The target was an ATP-binding protein, and the binder was a nanobody (VHH) of 116 residues. Residues are numbered sequentially along each chain, not by an antibody scheme. All structures and binding effects described here came from computation, and none was measured.

Target sequence: MSEKLVIRKEATLEELDSILDAVEDFGEREDWPPAVLFKAKLAIEEMGINVAKHGRVDKAPHIEITVTSDPDALTIGIEDDGRPFDPLHDAPPPDLTSPIEDRPIGGLGIHFVREMMDEMTYRHEDGKNCLALTLNRVE

Starting nanobody: QVQLQESGGGLVQPGGSLRLSCAASGDVFSIYAMGWYRQSPGKQRELVATISIYGRTFHVYSVKGRFTISRENAKNAWYLQMNSLKPEDTGVYYCHAMLLSAGQSWGQGTQVTVSS

In silico complex, binder last:
């Protein structure tokens, strides 16, 4: 049976905390393996920070997160109305020369998220960045 | 290359406490997130707790309220404070680093035994 969580917020760091809490509660209700829940939260956190950081200067962009829980996999949709940004091609290489606490917020783990997901696709449609992530729950 | 060295395991009575430590060396600036895993007898290795470079922690349901992961950046060290220990917490505990290069590094493991 497929279950879905939909969250719409302004893409701020404060609102990201509430988003991550809701995803944790959802994943626990859906009995996701803890490692899968962790990966989902990490991906949402990294991408949410990226949206908040790279959004519009005069206001926070809006972000919509859709999590679909199926028996074999979960799918995470992340849509925002900020400036176009393709994390698969536009993300700079991570800075490996500075202490973690000295690095800019956001973008550090985009390459890690790309490797951690079973699928990751991007498109820009109707003025929105649309990112789709997939995590398999079974082999 | 990141090397992880664990310490602090041992034998403790039910209800007792232990603090595990993990020291990182080598390419420590490549660390994106740290975690503690455990392997109980007859079971697969399982996640216990994580902490990201942003400081956000995650604890699996079975240890919430009893275990706390933390970090000390100045020492490149991570800790797992384990309180109210139960026999089912017995196992080998591993420190784990997730790297920005998408690699991982594991410690050698430290035994925690909870028995009267």
């Amino acid at each position: 049976m497929s279950e879905k969580l939909v969250i719409r917020k302004e893409a701020t760091l404060e609102e990201l905390d509430s988003i991550l809490d809701a995803v944790e509660d959802f994943g626990e209700r859906e009995d996701w393996p803890p490692a899968v829940l962790f990966k989902a939260k990490l991906a949402i956190e990294e991408m949410g920070i990226n949206v908040a950081k790279h959004g519009r200067v005069d206001k926070a962009p809006h972000i919509e997160i859709t999590v679909t829980s199926d028996p074999d996999a979960l799918t995470i949709g992340i849509e925002d109305d900020g400036r176009p940004f393709d994390p698969l091609h536009d993300a700079p290489p991570p800075d490996l020369t500075s202490p973690i606490e000295d690095r800019p917020i956001g973008g550090l783990g985009i390459h890690f998220v790309r490797e951690m997901m079973d699928e990751m696709t991007y498109r820009h449609e109707d003025g929105k960045n649309c990112l789709a992530l997939t995590l398999n729950r079974v082999e | 290359q990141v090397q992880l060295q664990e310490s602090g395991g041992g034998l403790v009575q039910p209800g007792g406490s232990l603090r595990l430590s993990c020291a990182a060396s080598g390419d420590v600036f490549s660390i994106y997130a740290m975690g503690w895993y455990r392997q109980s007898p007859g079971k697969q290795r399982e996640l216990v707790a994580t902490i990201s470079i942003y400081g956000r922690t995650f604890h699996v349901y079975s240890v919430k309220g009893r275990f706390t992961i933390s970090r000390e950046n100045a020492k490149n060290a991570w800790y797992l404070q384990m309180n109210s220990l139960k026999p089912e917490d017995t196992g080998v505990y591993y420190c784990h680093a997730m790297l920005l290069s998408a690699g991982q590094s594991w410690g050698q493991g430290t035994q925690v035994t909870v028995s009267s």

The starting design sat against a largely helical face of the target. In CDR2, Tyr54 hydrogen-bonded to target Glu46, Arg56 formed salt bridges with target Asp17 and Glu45, and Phe58 rested on target Glu24, Leu37 and Phe38. Tyr32 of CDR1 and Met98 of CDR3 both met target Phe112, while framework Lys64 paired with target Glu24 and Glu28. Each trial was compared with the parent sequence, meaning the best design up to that point.

Trial 1 made the substitution F29Q in CDR1. Phe29 had lain along target Thr97, Ser98 and Pro99, with a backbone hydrogen bond to target Arg103. Predicted affinity was essentially unchanged, and the starting design remained the parent. Gln29 gave up the ring's contacts but kept the backbone bond and added another hydrogen bond to Arg103, so the polar gain may have offset the lost packing.

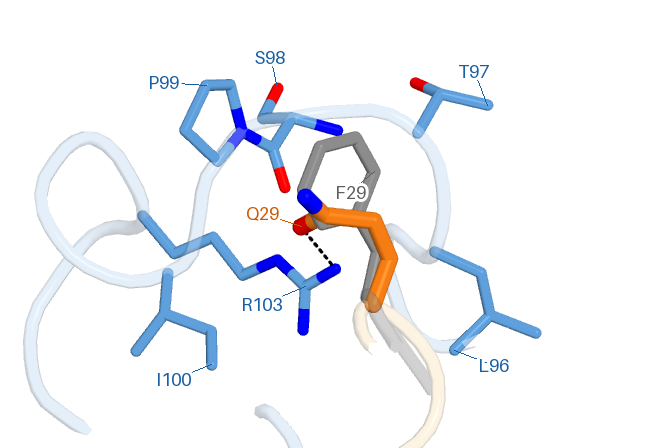
F29Q beside target Thr97, Ser98, Pro99 and Arg103, with the old side chain in gray, the new one in orange and target residues in blue. Only one of the repeated predictions is pictured each time, with dashes for its possible hydrogen bonds; a bond that most other predictions lack is treated as absent in the text.

Trial 2 combined I53R in CDR2 with S101T in CDR3. Ile53 had touched target Ile100 and Leu108, whereas Ser101 had no consistent partner. Predicted binding was stronger, and both substitutions were carried forward. Arg53 kept both hydrophobic contacts, as arginine's long aliphatic stem allows, although its charge came near target Arg103. Thr101 grazed target Leu96, and binder Ser52 gained a hydrogen bond to target Glu45. Neither substitution could be credited alone.

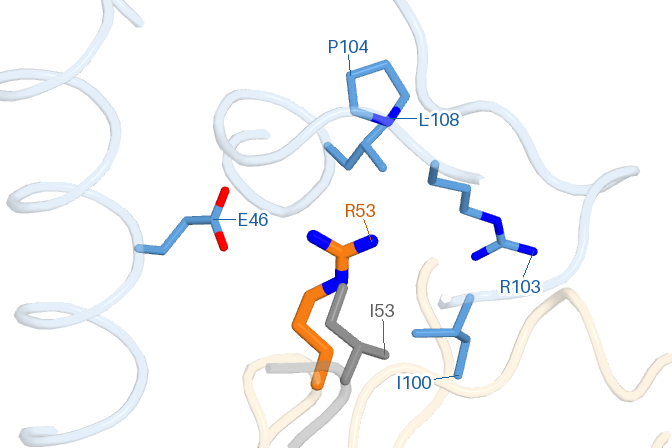
I53R among target Glu46, Ile100, Arg103 and Leu108.

Trial 3 paired M98L with L99A in CDR3. Met98 had contacted target Phe38, Leu42 and Phe112, and Leu99 had only brushed Phe112. Predicted affinity fell sharply, and the pair was discarded. Leu98 still reached both phenylalanines but not Leu42, while Ala99 made no lasting contact. A branched residue may have fitted position 98 poorly, or the loop may have needed the bulk of Leu99.

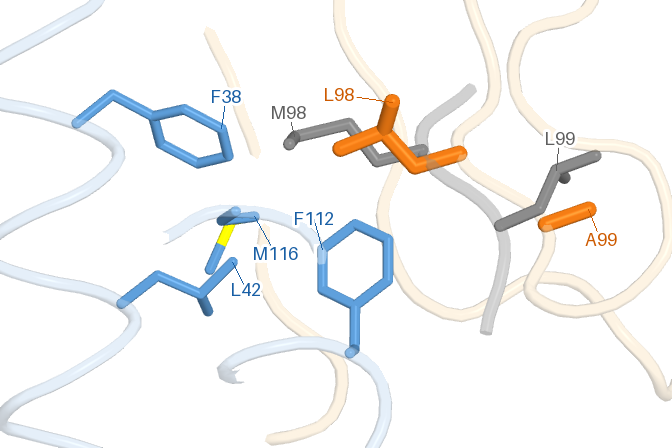
M98L and L99A near target Phe38, Leu42 and Phe112.

Trial 4 tested R56T in CDR2. In the parent, Arg56 formed salt bridges with target Asp17 and Asp21, bonded to the Asp17 backbone and touched target Leu20, but also lay close to target Lys41. The calculation favored the substitution, which joined the parent sequence. Thr56 nestled against target Glu45 and hydrogen-bonded to it. Binder Thr57 gained a backbone bond to Lys41, and binder Phe58 regained contact with target Phe38. Removing a long, positive side chain from beside the lysine probably let the loop settle, outweighing the lost salt bridges.

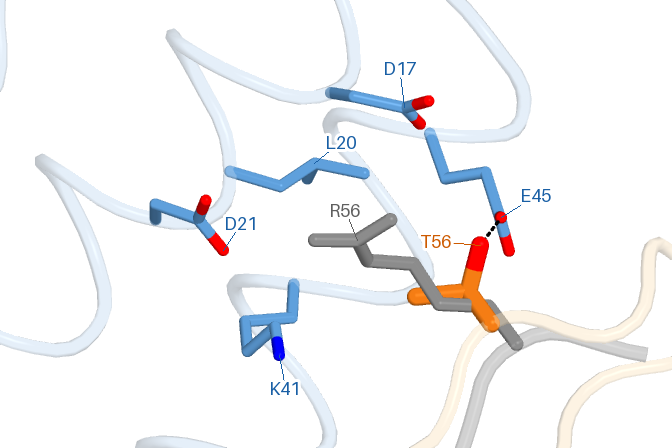
R56T with target Asp17, Leu20, Asp21, Lys41 and Glu45.

Trial 5 introduced Y32R in CDR1 and F58D in CDR2. Tyr32 had rested on target Leu42 and Phe112 and hydrogen-bonded to Glu46, while Phe58 had covered target Glu24, Pro34, Leu37 and Phe38. Predicted binding was far weaker, so neither was kept. Arg32 formed a salt bridge with Glu46 but left Leu42. Asp58 formed one with target Lys41, but lost the ring's packing and sat near the equally negative Glu24. Binder Thr57 also lost its backbone bond. The new ion pairs apparently could not repay these losses, though the blame could not be divided.

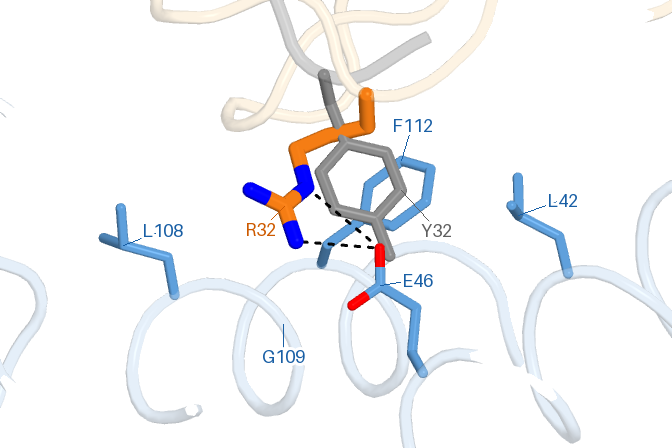
Y32R facing target Leu42, Glu46 and Phe112.

Trial 6 made T57I in CDR2, where Thr57 had bonded through its backbone to target Lys41. This substitution was expected to reduce affinity and was dropped. Ile57 only skimmed target Glu24 and Lys41, and the bond was gone. Isoleucine offers the same backbone groups, so its side chain presumably shifted the local geometry.

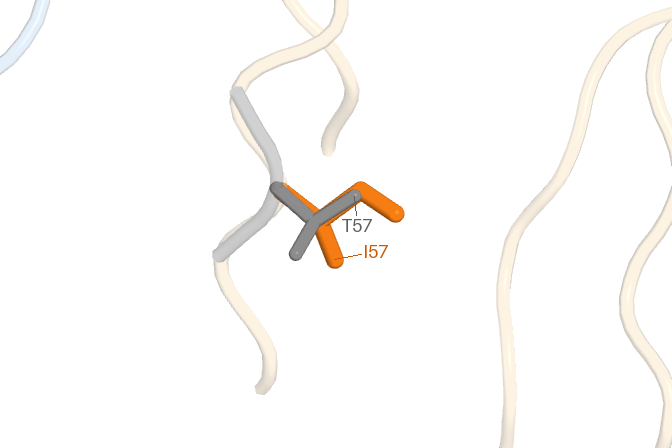
T57I, with no target residue near enough to be drawn.

Trial 7 brought together T57A, F58L and L99I. In the parent, Thr57 held its bond to target Lys41, Phe58 spanned target Glu24, Pro34, Leu37 and Phe38, and Leu99 lightly met target Phe112. The calculation disfavored the combination, leaving the parent in place. Ala57 preserved the backbone bond, Leu58 reached only Leu37 and Phe38, and Ile99 grazed target Glu115. Reduced coverage at position 58 was one plausible cause, but binder Tyr32 also lost its bond to target Glu46.

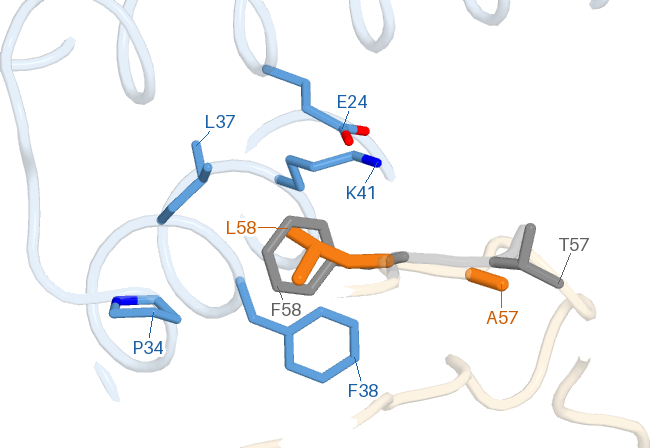
F58L and T57A alongside target Glu24, Pro34, Leu37, Phe38 and Lys41.

Trial 8 tried M98V alone in CDR3, where Met98 bridged target Phe38 and Phe112. Predicted affinity fell, and methionine stayed. Val98 touched only Phe112. Together with the earlier leucine variant, this suggested that side chains branching close to the backbone suited the site less well than a long, flexible one.

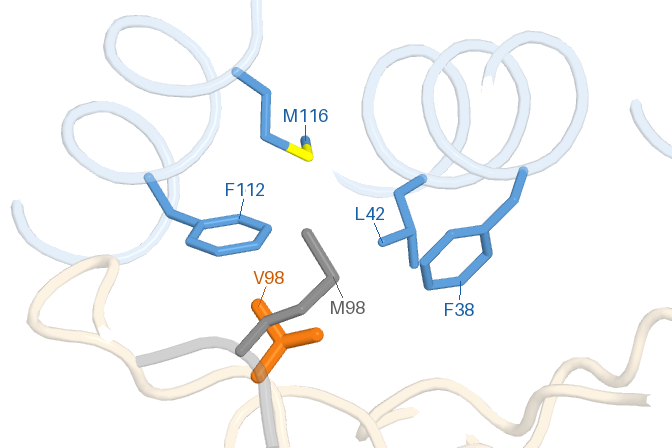
M98V near target Phe38, Leu42 and Phe112.

Trial 9 returned to CDR1 with F29Y. In this parent, Phe29 made only glancing contact with target Ile100 and Arg103. The calculation showed no clear preference, so the substitution was not adopted. Tyr29 leaned on target Pro99 and made a backbone bond to Arg103, but these contacts seemed to count for little.

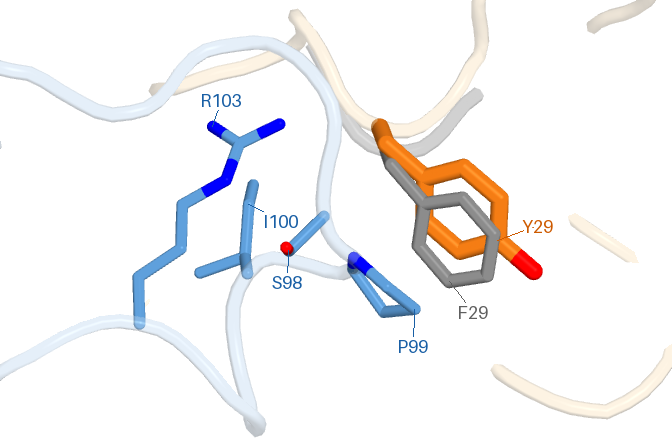
F29Y next to target Pro99, Ile100 and Arg103.

Trial 10 examined Y32E in CDR1. Tyr32 had lain against target Leu42 and Phe112 and hydrogen-bonded to target Glu46. Predicted affinity rose, and the variant became the parent sequence. Glu32 contacted all three residues, and neighboring binder Ala33 gained contact with target Phe38. A slimmer side chain may have allowed a closer fit. The contacts did not fully explain the gain, however, since the new carboxylate sat near that of Glu46, where repulsion would be expected.

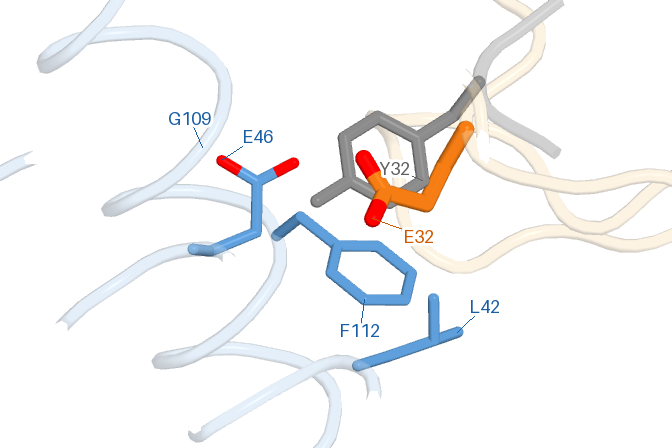
Y32E with target Leu42, Glu46 and Phe112.

Trial 11 combined A33I in CDR1 with L99Y and L100V in CDR3. Ala33 had touched target Phe38 and Leu42, Leu99 had brushed target Phe112, and Leu100 had rested on target Leu96 and Leu108. Predicted binding weakened greatly, and all three were rejected. Each new residue kept its predecessor's partners, and Ile33 also reached Phe112. Farther away, binder Leu47 lost target Pro34 and binder Phe58 lost target Glu24. Added bulk may have tilted the nanobody, but the contacts pointed to no single cause.

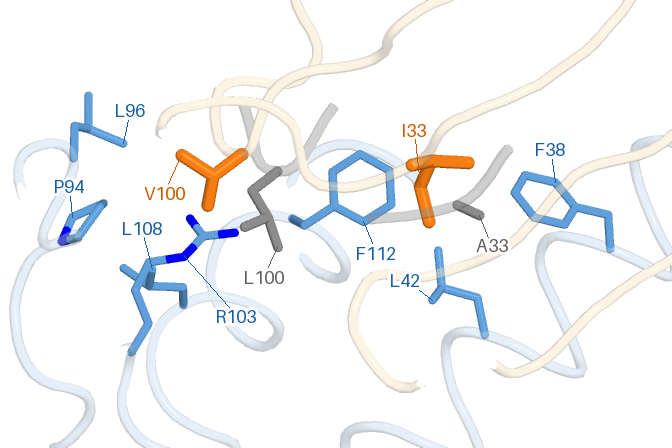
L100V and A33I among target Phe38, Leu42, Leu96, Leu108 and Phe112.

Trial 12 made S52R in CDR2, replacing a serine that hydrogen-bonded to target Glu45. The calculation strongly disfavored it, and Ser52 was retained. The variant could not be placed reliably on the target, so no new contacts could be assigned. Although arginine complements glutamate in charge, there was probably too little room for it here.

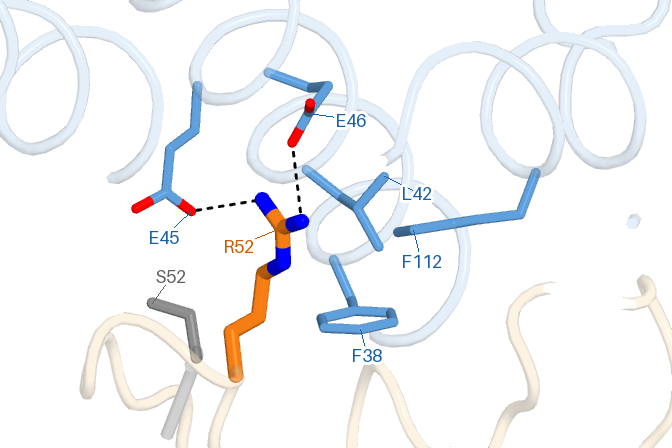
S52R with target Phe38, Leu42, Glu45 and Glu46.

Trial 13 introduced M34I, F58Y and M98Q, one in each CDR. Met34 had no regular target partner, Phe58 touched target Glu24, Pro34 and Leu37 in this parent, and Met98 met target Phe38 and Phe112. The set was expected to enhance affinity, and all three entered the parent sequence. Ile34 stayed out of the interface, Tyr58 added Phe38 to the ring's contacts, and Gln98 kept only Phe112. Tyrosine may have taken over the coverage of Phe38, while glutamine retained a methionine-like length. Their separate contributions remained unknown.

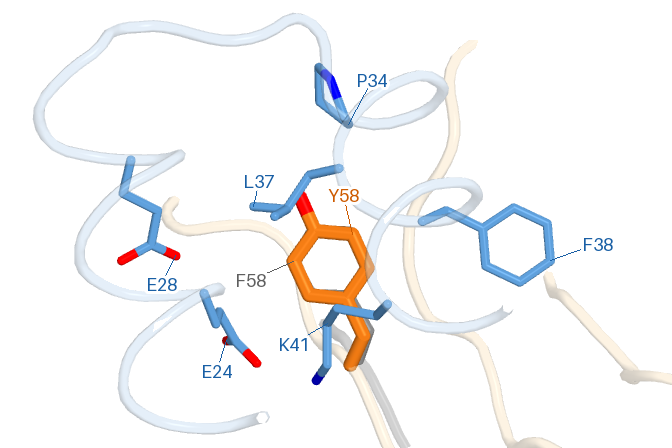
F58Y against target Glu24, Pro34, Leu37 and Phe38.

Trial 14 tested F29W, T57L and A102G. Phe29 had contacted target Ile100, Thr57 had bonded to target Lys41, and Ala102 had rested on target Glu115. Predicted binding stayed about level, and the parent was kept. Trp29 lay against target Arg103, Leu57 maintained the backbone bond, and Gly102 barely reached target Glu115 and Met116. These positions appeared tolerant of the changes, although opposing effects could have cancelled.

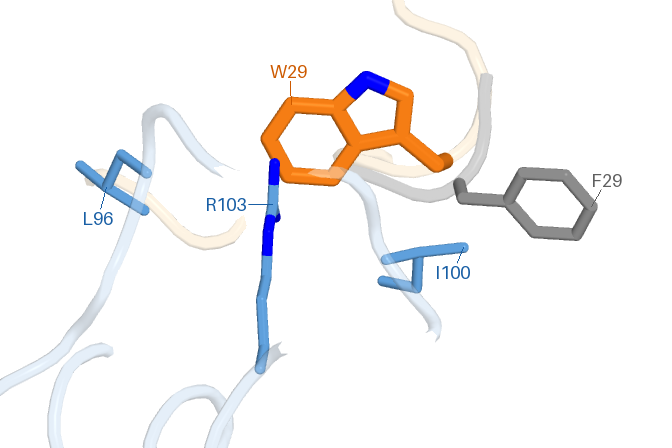
F29W near target Leu96, Ile100 and Arg103.

Trial 15 made R53L in CDR2. By this stage, Arg53 was forming a salt bridge with target Glu46. Predicted affinity dropped, so arginine remained. Leu53 touched target Ile100 instead, and binder Phe29 moved from Ile100 toward target Thr97, Ser98 and Pro99. The hydrophobic contact seemed a poor exchange for the ion pair, perhaps especially with binder Glu32 also near Glu46.

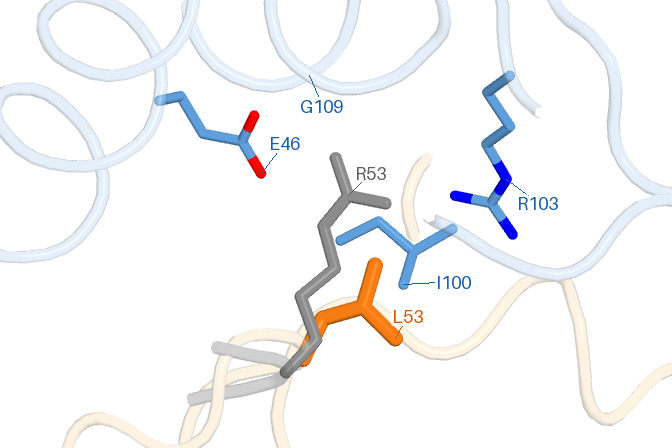
R53L with target Glu46, Ile100 and Arg103.

Trial 16 applied E32Y, restoring the original CDR1 residue. Glu32 had been in contact with target Leu42, Glu46 and Phe112. Predicted binding was much weaker, and the reversion was discarded. Tyr32 touched Leu42 and Phe112 and recovered its hydrogen bond to Glu46, but binder Ala33 lost Leu42 and binder Leu47 lost target Phe38. The ring may have disturbed its neighbors' packing, which would agree with trial 10.

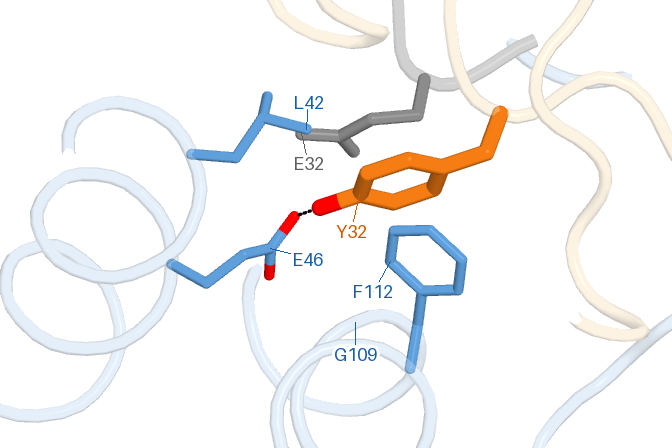
E32Y beside target Leu42, Glu46 and Phe112.

The best design overall was the one from trial 13, carrying Y32E, M34I, I53R, R56T, F58Y, M98Q and S101T. Its predicted binding was far stronger than that of the starting design, and its interface was modelled with confidence.

Final nanobody: QVQLQESGGGLVQPGGSLRLSCAASGDVFSIEAIGWYRQSPGKQRELVATISRYGTTYHVYSVKGRFTISRENAKNAWYLQMNSLKPEDTGVYYCHAQLLTAGQSWGQGTQVTVSS

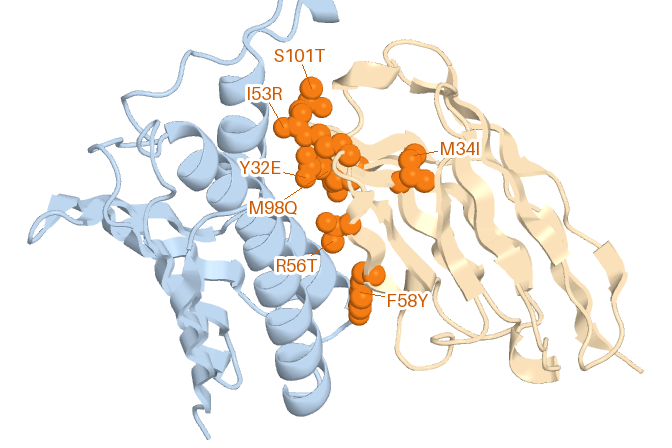
The whole final complex, with the target in pale blue, the binder in pale orange and side chains that differ from the start as orange spheres.

For this target, the predictions favored an interface built around CDR2. Small hydroxyl-bearing residues at binder positions 52 and 56 served target Glu45, while Arg53 and the unvaried Tyr54 engaged target Glu46. Position 57 did best with residues that preserved the backbone bond to target Lys41, and position 58 with an aromatic ring spanning target Pro34, Leu37 and Phe38. Around target Leu42 and Phe112, the preferred designs had glutamate at binder position 32, a small alanine at 33 and a long methionine or glutamine at 98. Binder Leu100, Thr101 and Ala102 completed the contact with target Leu108, Leu96 and Glu115, respectively, while position 29 accepted varied side chains with little predicted effect.

The calculations argued against arginine at binder position 52 or 56, leucine at 53, tyrosine at 32, isoleucine at 57 and valine at 98. Combinations that removed the ring at 58 or replaced Leu99 were also disfavored, though those substitutions were never tested alone. An added salt bridge or extra contact did not reliably improve predicted affinity, and the favored side chains generally appeared to be those that let their neighbors sit well against the target.